# Mutations in a minibinder for a TonB C-terminal domain

A leucine sits just past the end of a strand in the target, a TonB C-terminal domain-containing protein from Xanthomonadaceae. Side chains of the 65-residue starting minibinder gather around it. All structures and binding effects described here are computed, and none has been measured.

Target sequence: MAADGGQAVGQRVYTYAVQIDGNGRIGQIARHGGPQDALGRELAAEARTWLFSPDTRPGESSGAEYHTFLRLVVAPGAEPGNYELVSATTGPAPRELVLPHYPVREQRAGYEGTVVMKLAIGEDGRVLDAQVDSVHGKVSRSMVSAARRVAPQWKFVPERVDARPVSSTVLWPVCFLGAASSATECAWNGPEAQRYSSKMVLALDPVARRVTPLAFER

Starting binder: GIVASGVFDDKDKDGKLVRVLRVVDDDGKEKEYEKPYKTKDDEIDDDDDVTFTIKFTDDGYEVVQ

Structure prediction before any mutation:
């Protein structure tokens, strides 16, 4: 059975820094972590039409504005030149990632898979807690240990409510693939039995969630 | 941005062990970065602290030691 849900041929990732107002509308949107291109401008224009719902936590008051990162994964559509939006999620963005060592014994034995980490990210963007949420594929204890060893060193750009940074909980996939698997993407299962690729990082408590259904490929 | 691949061990053109980072960027393009493998002797060492760090920048990313 071939792995699915990872990076497909032609899939691309667009990340934007967004400001969402108290009515759930994007006020500002800017390409983050990469150059803007024609598709990126189209995707940004589509995102400006979306409605977001603030996700106020118990004991917290609503804000007038929210800052987060919108991560879009797109794939080629059914017709040449068309694109299909595969994922549109909000959450903190990575700032610095220390990569785990792929244990040599497992690498030589063909162990490949994904360790999904559940991270508690503090208001300063540092990892306060890192637990293994799930493993997918052929994953050893040594591979899990490698991921756990580096996760405390990861740093993120936090979300903000009224300019105040907030903590986050995210699911972050760590994928181990050998040299011969350069085109293979790791897949993993998330909440509600949804299947995700290594491109899809999931914030479990984003400051604002998209309400508008995905429809940009018309 | 990066969809990122992984870090693995391989051999260079001279047959020496190297540690390789393969990065897949947002457009699906691959790049590789190498570092000398920990060469204290010919034994495999899981305590090897040689790895790669990716820093995300305004325009993309930077691979650092």
């Amino acid at each position: 059975m071939a792995a699915d849900g990872g990076q497909a041929v032609g899939q691309r990732v667009y990340t934007y820094a967004v400001q969402i107002d108290g009515n759930g509308r994007i006020g500002q949107i800017a390409r983050h972590g990469g150059p803007q291109d024609a598709l990126g401008r189209e995707l940004a224009a589509e995102a400006r039409t979306w409605l977001f719902s603030p996700d106020t936590r118990p004991g917290e008051s609503s804000g007038a504005e929210y800052h987060t990162f919108l991560r879009l994964v797109v794939a080629p559509g059914a017709e040449p030149g068309n694109y299909e939006l595969v994922s549109a999620t909000t959450g903190p963005a990575p700032r610095e990632l220390v990569l785990p060592h792929y244990p040599v014994r497992e690498q030589r034995a063909g162990y490949e898979g994904t360790v999904v980490m559940k991270l508690a990210i503090g208001e300063d963007g540092r990892v306060l807690d890192a637990q293994v949420d799930s493993v997918h594929g052929k994953v050893s204890r040594s591979m899990v240990s490698a991921a756990r060893r580096v996760a405390p060193q990861w740093k993120f750009v936090p979300e903000r409510v009224d300019a105040r940074p907030v903590s986050s909980t995210v699911l972050w996939p760590v994928c181990f693939l050998g040299a011969a698997s350069s085109a293979t993407e790791c897949a993993w299962n998330g909440p509600e039995a949804q299947r995700y690729s290594s491109k899809m990082v999931l914030a479990l408590d984003p400051v604002a969630r998209r309400v508008t259904p995905l429809a940009f490929e018309r | 941005g990066i969809v990122a691949s992984g870090v693995f061990d391989d051999k260079d053109k001279d047959g020496k062990l190297v540690r390789v980072l393969r990065v897949v960027d947002d457009d699906g393009k691959e790049k590789e970065y190498e570092k000398p493998y920990k060469t204290k002797d010919d034994e495999i060492d899981d305590d090897d602290d040689v790895t790669f760090t990716i820093k995300f920048t305004d325009d993309g990313y930077e691979v650092v030691q």

That leucine is the target's Leu99. The binder's fourth strand pairs with the target backbone from Arg95 to Leu99, while other binder segments reach target Val13, Gly33 and the helix carrying Val104 and Gln107. Each mutant is made from the best design so far and compared with it.

## 1. Ile44→Leu

Binder loop residue Ile44 rests against target Val104. With leucine in its place, predicted binding is essentially unchanged, and the mutation is not kept. Leu44 touches the same valine, so the contact seems indifferent to where the side chain branches.

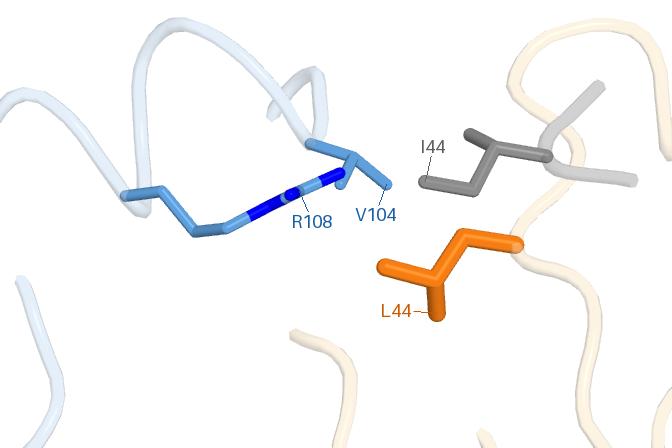
Ile44→Leu near target Val104 and Arg108, with the old side chain gray, the new one orange and target residues blue. Each close-up shows one of several predicted models, with close polar atoms joined by dashes; the description keeps to bonds found in a majority of the models.

## 2. Val7→Leu and Thr53→Met

Binder Val7, in a loop, contacts target Leu99, and Thr53, in the fourth strand, contacts target Glu96. The pair is computed to be unfavorable. Met53 extends to target Val98, while Leu7 leaves Leu99 for His101 and bonds through its backbone to Gln107. Losing the leucine contact may be the cost, though neither mutation is isolated.

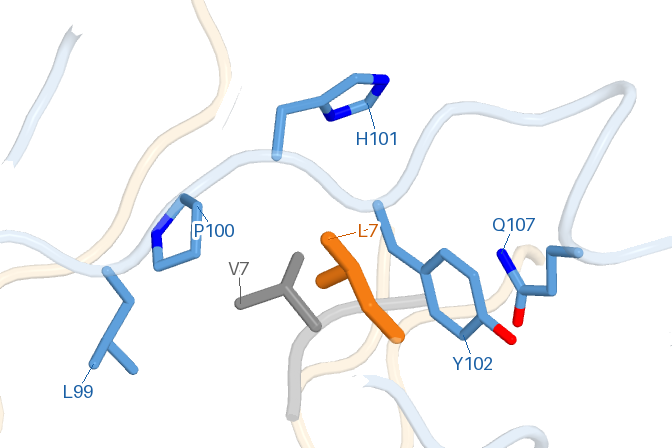
Val7→Leu beside target Leu99, His101 and Gln107.

## 3. Ser5→Phe and Phe8→Asp

Binder loop residue Ser5 grazes target Cys175, and Phe8, in the first strand, touches Ala179. This mutant is predicted to destabilize the complex. Phe5 finds no lasting partner, and although Asp8 stays against Ala179, binder Arg22 loses its hydrogen bond to that alanine's backbone. An unused ring or a carboxylate beside a nonpolar residue could be responsible.

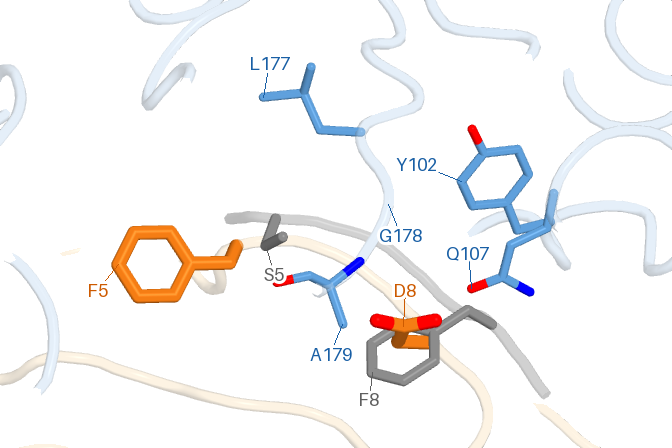
Ser5→Phe and Phe8→Asp, with target Tyr102, Gln107 and Ala179.

## 4. Gly1→Lys and Ile54→Asn

The binder's terminal Gly1 shares a backbone hydrogen bond with target Gly33. Ile54, in the fourth strand, pairs with target Leu97 and leans against Leu99. Predicted binding is greatly reduced. No reliable binding arrangement emerges, so new contacts cannot be described. A polar amide amid nonpolar side chains is a plausible cause, but the lysine may contribute.

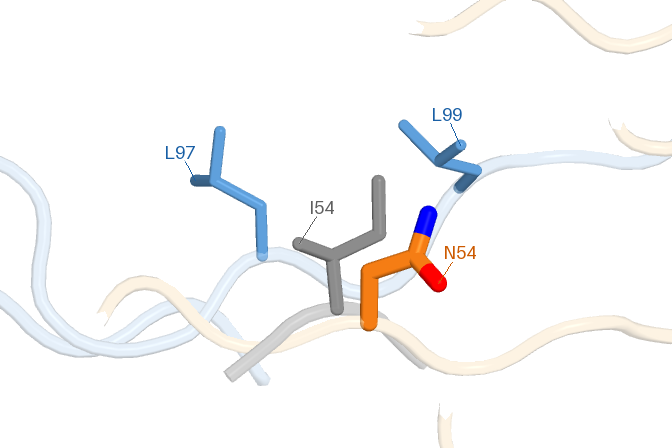
Ile54→Asn with target Leu97 and Leu99.

## 5. Leu21→Gln

From the binder's second strand, Leu21 meets target Leu99. Glutamine here is computed to be unfavorable. It still reaches Leu99, and binder Arg22 gains a hydrogen bond to the backbone of target Gly178. The amide probably gives up water without finding a polar partner on the leucine.

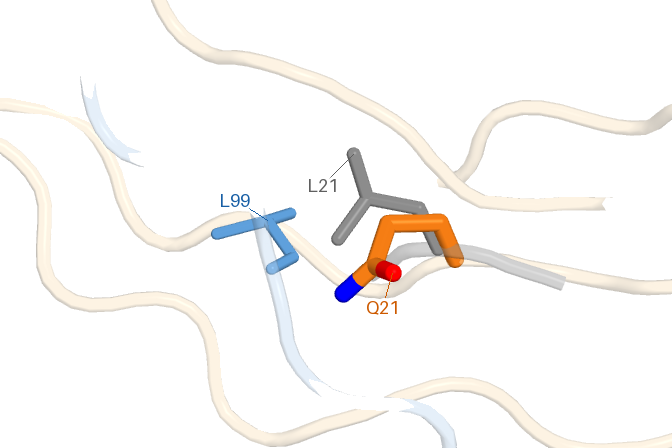
Leu21→Gln next to target Leu99.

## 6. Ile54→Tyr

Binder Ile54, which bonds to the backbone of target Leu97 and touches Leu99, now changes alone. Predicted binding is reduced. Tyrosine retains both interactions, and backbone hydrogen bonds appear elsewhere, so the contacts do not explain the loss. A compact aliphatic group may fit here better than a broad ring.

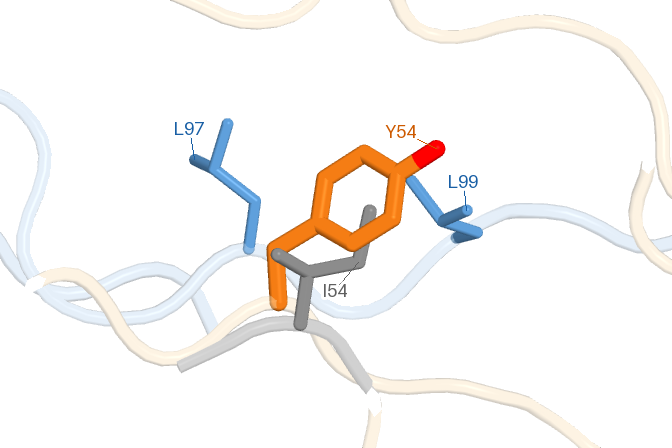
Ile54→Tyr alongside target Leu97 and Leu99.

## 7. Phe8→Asn and Asp59→Asn

Binder Phe8 contacts target Ala179, while loop residue Asp59 brushes target Gly33, Gly34 and Pro35. The mutant is computed to be roughly neutral and is not adopted. Asn8 turns to target Gln107, and Asn59 remains peripheral. Binder Asp9 gains contacts with target His101 and Val104, perhaps offsetting those lost at Ala179 and Glu96.

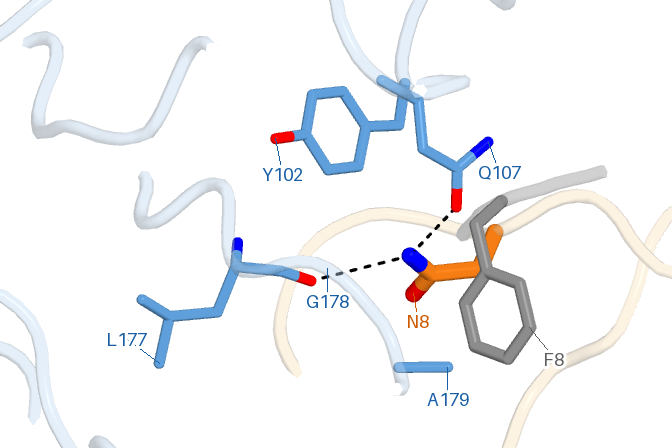
Phe8→Asn amid target Tyr102, Gln107 and Ala179.

## 8. Asp49→Lys

Asp49 lies in a binder loop, without a consistent target partner. Reversing its charge is predicted to stabilize the complex, and this mutant becomes the best design so far. Lys49 has no partner either. However, binder Val7 gains backbone hydrogen bonds with target Pro100 and Tyr102, and binder Asp9 bonds to His101. The benefit looks indirect, possibly from easing repulsion in an aspartate-rich loop.

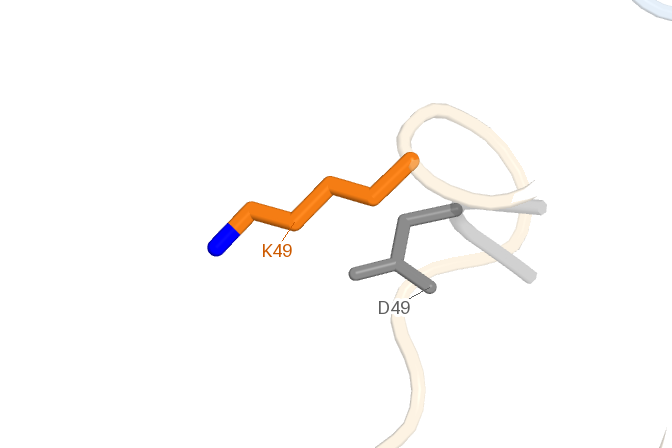
Asp49→Lys, with no target residue close enough to be drawn.

## 9. Asp26→Glu

In the design carrying Lys49, binder loop residue Asp26 lies against target Val13. Lengthening it is computed to be unfavorable. Glu26 forms a salt bridge with target Arg31, but leaves Val13 and approaches the like charge of target Asp37. The extra reach apparently costs more than it earns.

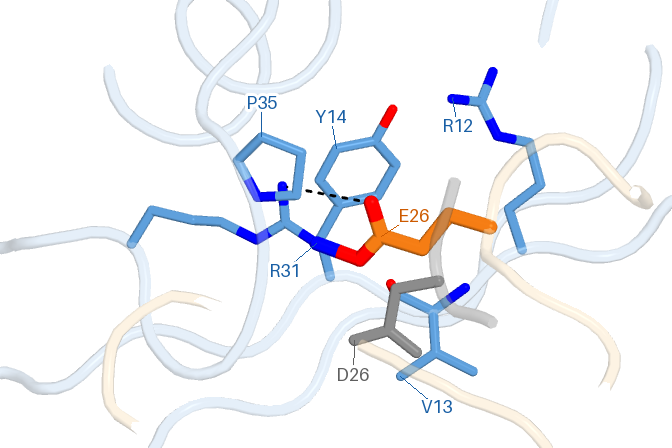
Asp26→Glu near target Val13, Arg31 and Pro35.

## 10. Ala4→Phe and Phe8→Leu

Binder loop residue Ala4 only skims target Cys175, and Phe8 now sits against target Tyr102. Together, the mutations reduce predicted binding. Phe4 reaches target Leu99 and Leu8 stays on Tyr102, but binder Val7 loses its backbone bond with Pro100, and binder Lys49 nears the positive target Arg149. These changes may outweigh the added packing, though the two mutations cannot be separated.

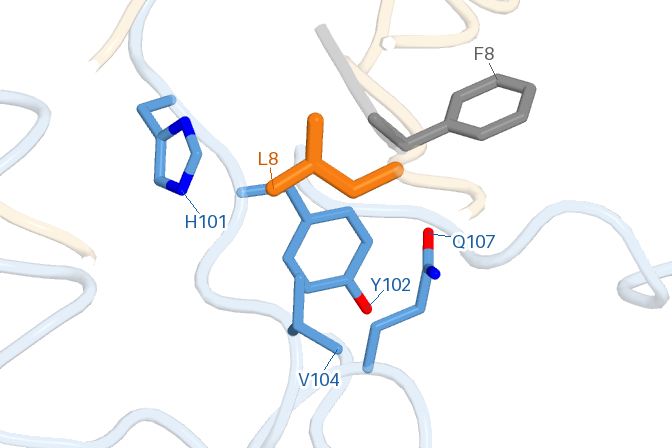
Phe8→Leu with target His101, Tyr102, Val104 and Gln107.

## 11. Asp26→Tyr and Phe56→His

Binder Asp26 touches target Val13. Phe56, in the fourth strand, covers target Pro94, Arg95 and Leu97 and pairs with the Arg95 backbone. The combination is computed to be strongly unfavorable. Tyr26 scarcely reaches Val13, and His56 holds only Arg95. The smaller, more polar ring probably leaves a nonpolar patch uncovered, although the tyrosine may share the blame.

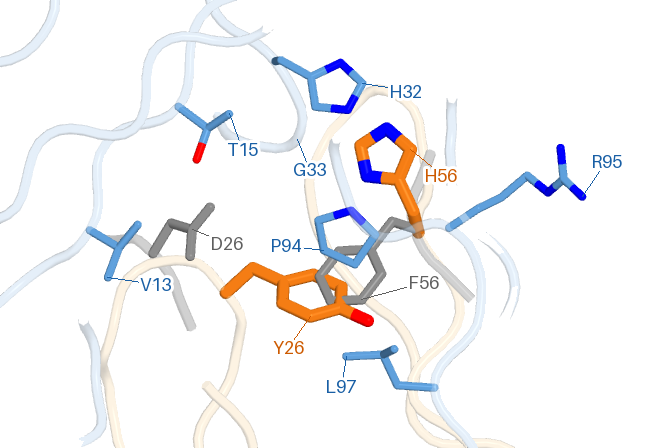
Asp26→Tyr and Phe56→His, with target Val13, Pro94, Arg95 and Leu97.

## 12. Asp26→Gln

Binder Asp26, the neighbor of target Val13, is exchanged for a longer, neutral residue. Predicted binding is reduced. Gln26 hydrogen-bonds to target Arg31 and Asp37 and, through its backbone, to Arg12. The Val13 contact disappears, however, as does the packing of binder Arg19 against target His101. Since glutamate also fares poorly, length may matter more than charge.

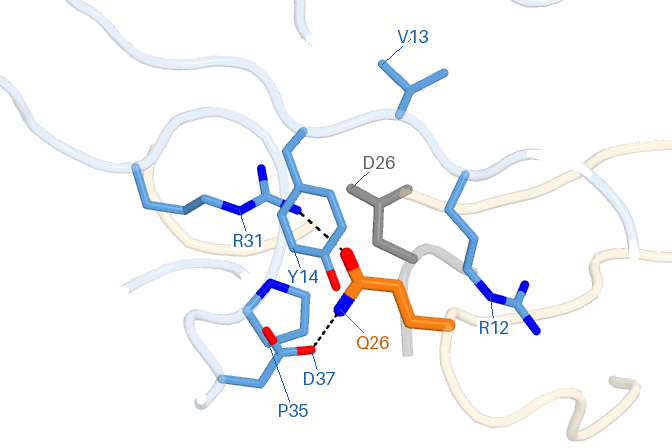
Asp26→Gln among target Arg12, Val13, Arg31 and Asp37.

## 13. Val7→Ser

Binder Val7 contacts target Leu99 and shares backbone hydrogen bonds with Pro100 and Tyr102. Serine is predicted to destabilize the complex. These interactions give way to a backbone bond to target Gln107, and binder Thr51 loses its bond to the Leu99 backbone. As Leu7 also leaves Leu99, valine's compact, branched shape seems to hold this loop in place.

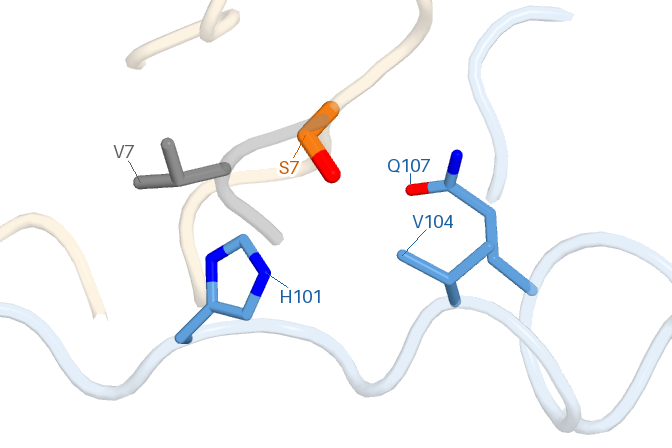
Val7→Ser near target His101, Val104 and Gln107.

## 14. Phe56→Val

Binder Phe56, spanning target Pro94, Arg95 and Leu97, is mutated on its own. Predicted binding is sharply reduced. Val56 keeps the backbone pairing and touches Pro94 and Arg95, but falls short of Leu97, as histidine does. Binder Asp9 also loses its bond to target His101. This patch appears to need a side chain that is both large and nonpolar.

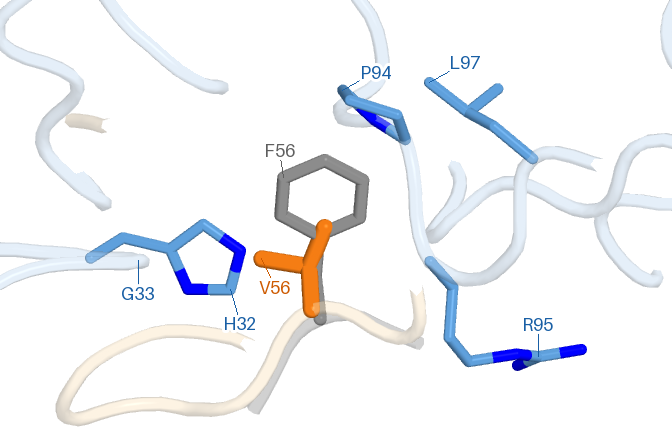
Phe56→Val beside target Pro94, Arg95 and Leu97.

## 15. Val3→Leu and Phe8→Trp

Binder loop residue Val3 rests on target Lys199, and Phe8 on Tyr102. Enlarging both is computed to be unfavorable. Trp8 spreads across target Tyr102, Gln107 and Ala179, whereas Leu3 nearly loses Lys199. The wider contact may not make up for that loss, but either mutation could be at fault.

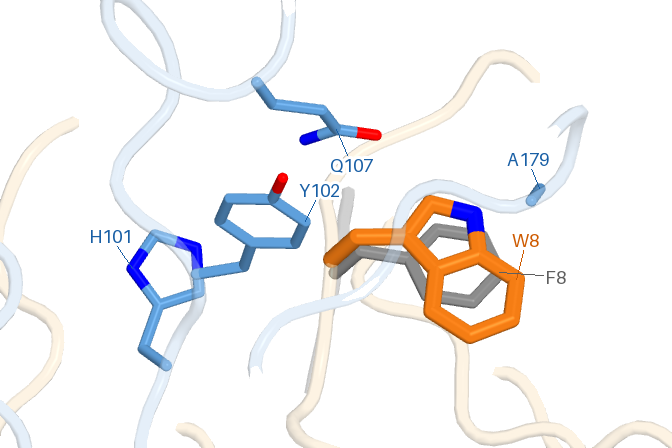
Phe8→Trp with target Tyr102, Gln107 and Ala179.

## 16. Ala4→Phe and Asp9→Asn

Binder Ala4 lightly touches target Cys175. Asp9, in the first strand, hydrogen-bonds to target His101 and, through its backbone, to Gln107. Predicted binding is improved, and both mutations join Lys49 in the best design so far.

The binder shifts, giving up its Val3 packing against target Lys199 and its Val7 bond with Pro100, while its Tyr37 meets target Val104. Phe4 settles on Leu99. Asn9 keeps the backbone bond, nestles against Val104 and Gln107, and adds side-chain bonds to Gln107 and the Tyr102 backbone. An amide can donate as well as accept hydrogen bonds, which probably suits these partners. Neither mutation is tested alone, and Phe4 also appears in the unfavorable mutant 10, so credit stays with the pair.

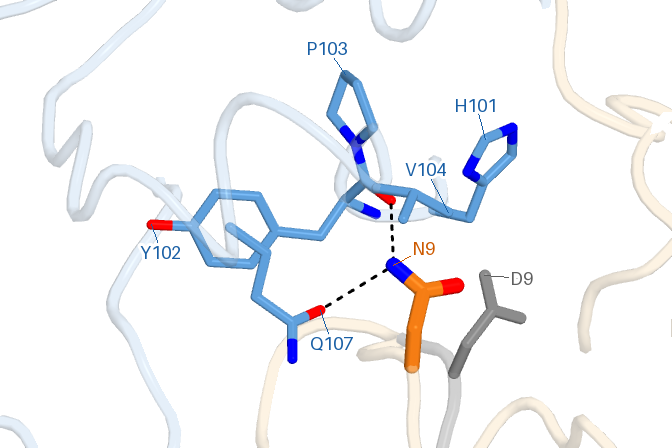
Asp9→Asn among target Tyr102, Val104 and Gln107.

## 17. Val3→Asp and Asn9→Thr

Binder Val3 now only grazes target Gln11 and Lys199, while Asn9 engages Tyr102, Val104 and Gln107. The double mutant is predicted to destabilize the complex. Asp3 gains a salt bridge with Lys199, but binder Asp48 loses one with target Arg149. Thr9 retains Val104 and the backbone bond to Gln107, yet lacks the amide's hydrogen bonds, a likely but unisolated cause.

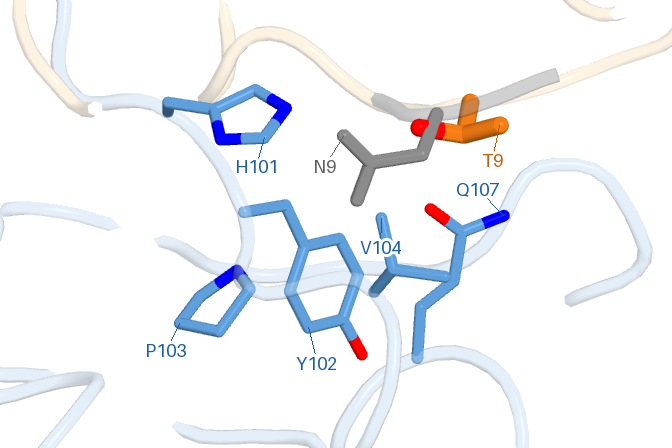
Asn9→Thr near target Tyr102, Val104 and Gln107.

## 18. Tyr37→Ser

Binder loop residue Tyr37 lies against target Val104. Shortening it is computed to be unfavorable. Ser37 makes no persistent contact, and binder Asp26 leaves target Pro35, although binder Phe8 regains Tyr102. Serine is presumably too small to cover the valine.

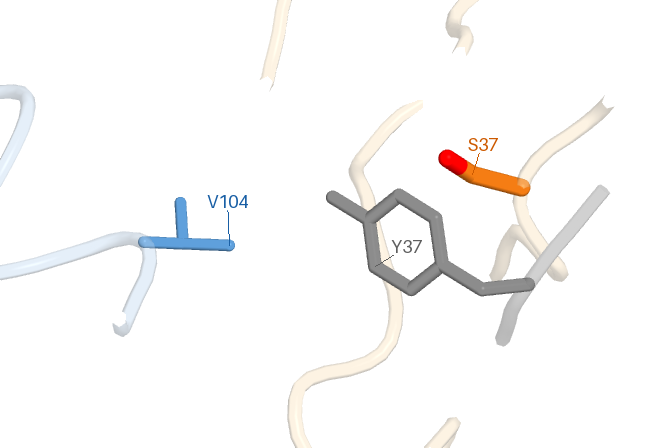
Tyr37→Ser with target Val104.

## The final design

The best design overall is mutant 16, which carries Ala4→Phe, Asp9→Asn and Asp49→Lys. Its predicted binding is greatly improved over the start, and its interface is modelled with confidence.

Final binder: GIVFSGVFNDKDKDGKLVRVLRVVDDDGKEKEYEKPYKTKDDEIDDDDKVTFTIKFTDDGYEVVQ

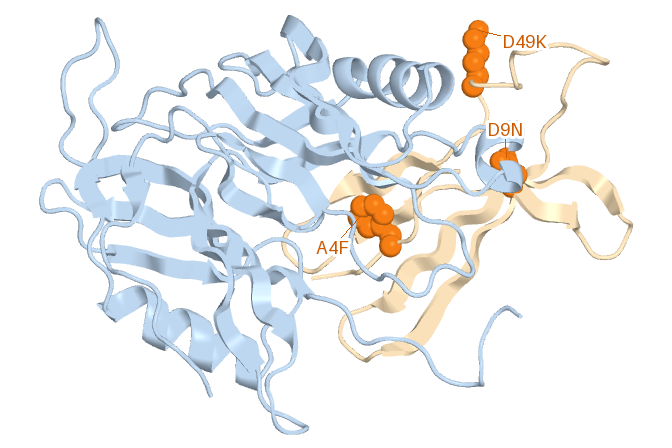
The final complex, with the target pale blue, the binder pale orange and side chains that differ from the start as orange spheres.

## What this target wants from a binder

The predictions favor a binder strand paired with target Arg95 to Leu99 and backed by well-fitted nonpolar side chains. Binder position 56 prefers phenylalanine, which spans target Pro94 to Leu97. Around target Leu99, the favored binder residues are Val7, Leu21 and Ile54, joined by Phe4 when Asn9 is also present.

At the target helix, the predictions favor an amide at binder position 9, bonding to Gln107 and the Tyr102 backbone, and a large side chain such as Tyr37 over Val104. Near target Arg31, binder position 26 does best with the short aspartate. Away from direct contact, lysine is preferred to aspartate at binder position 49.

The changes to avoid are shrinking binder Phe56 or Tyr37, placing polar groups against target Leu99, enlarging binder Ile54 to tyrosine and lengthening binder Asp26. An added hydrogen bond or salt bridge does not by itself improve predicted binding, particularly when existing packing is lost in exchange.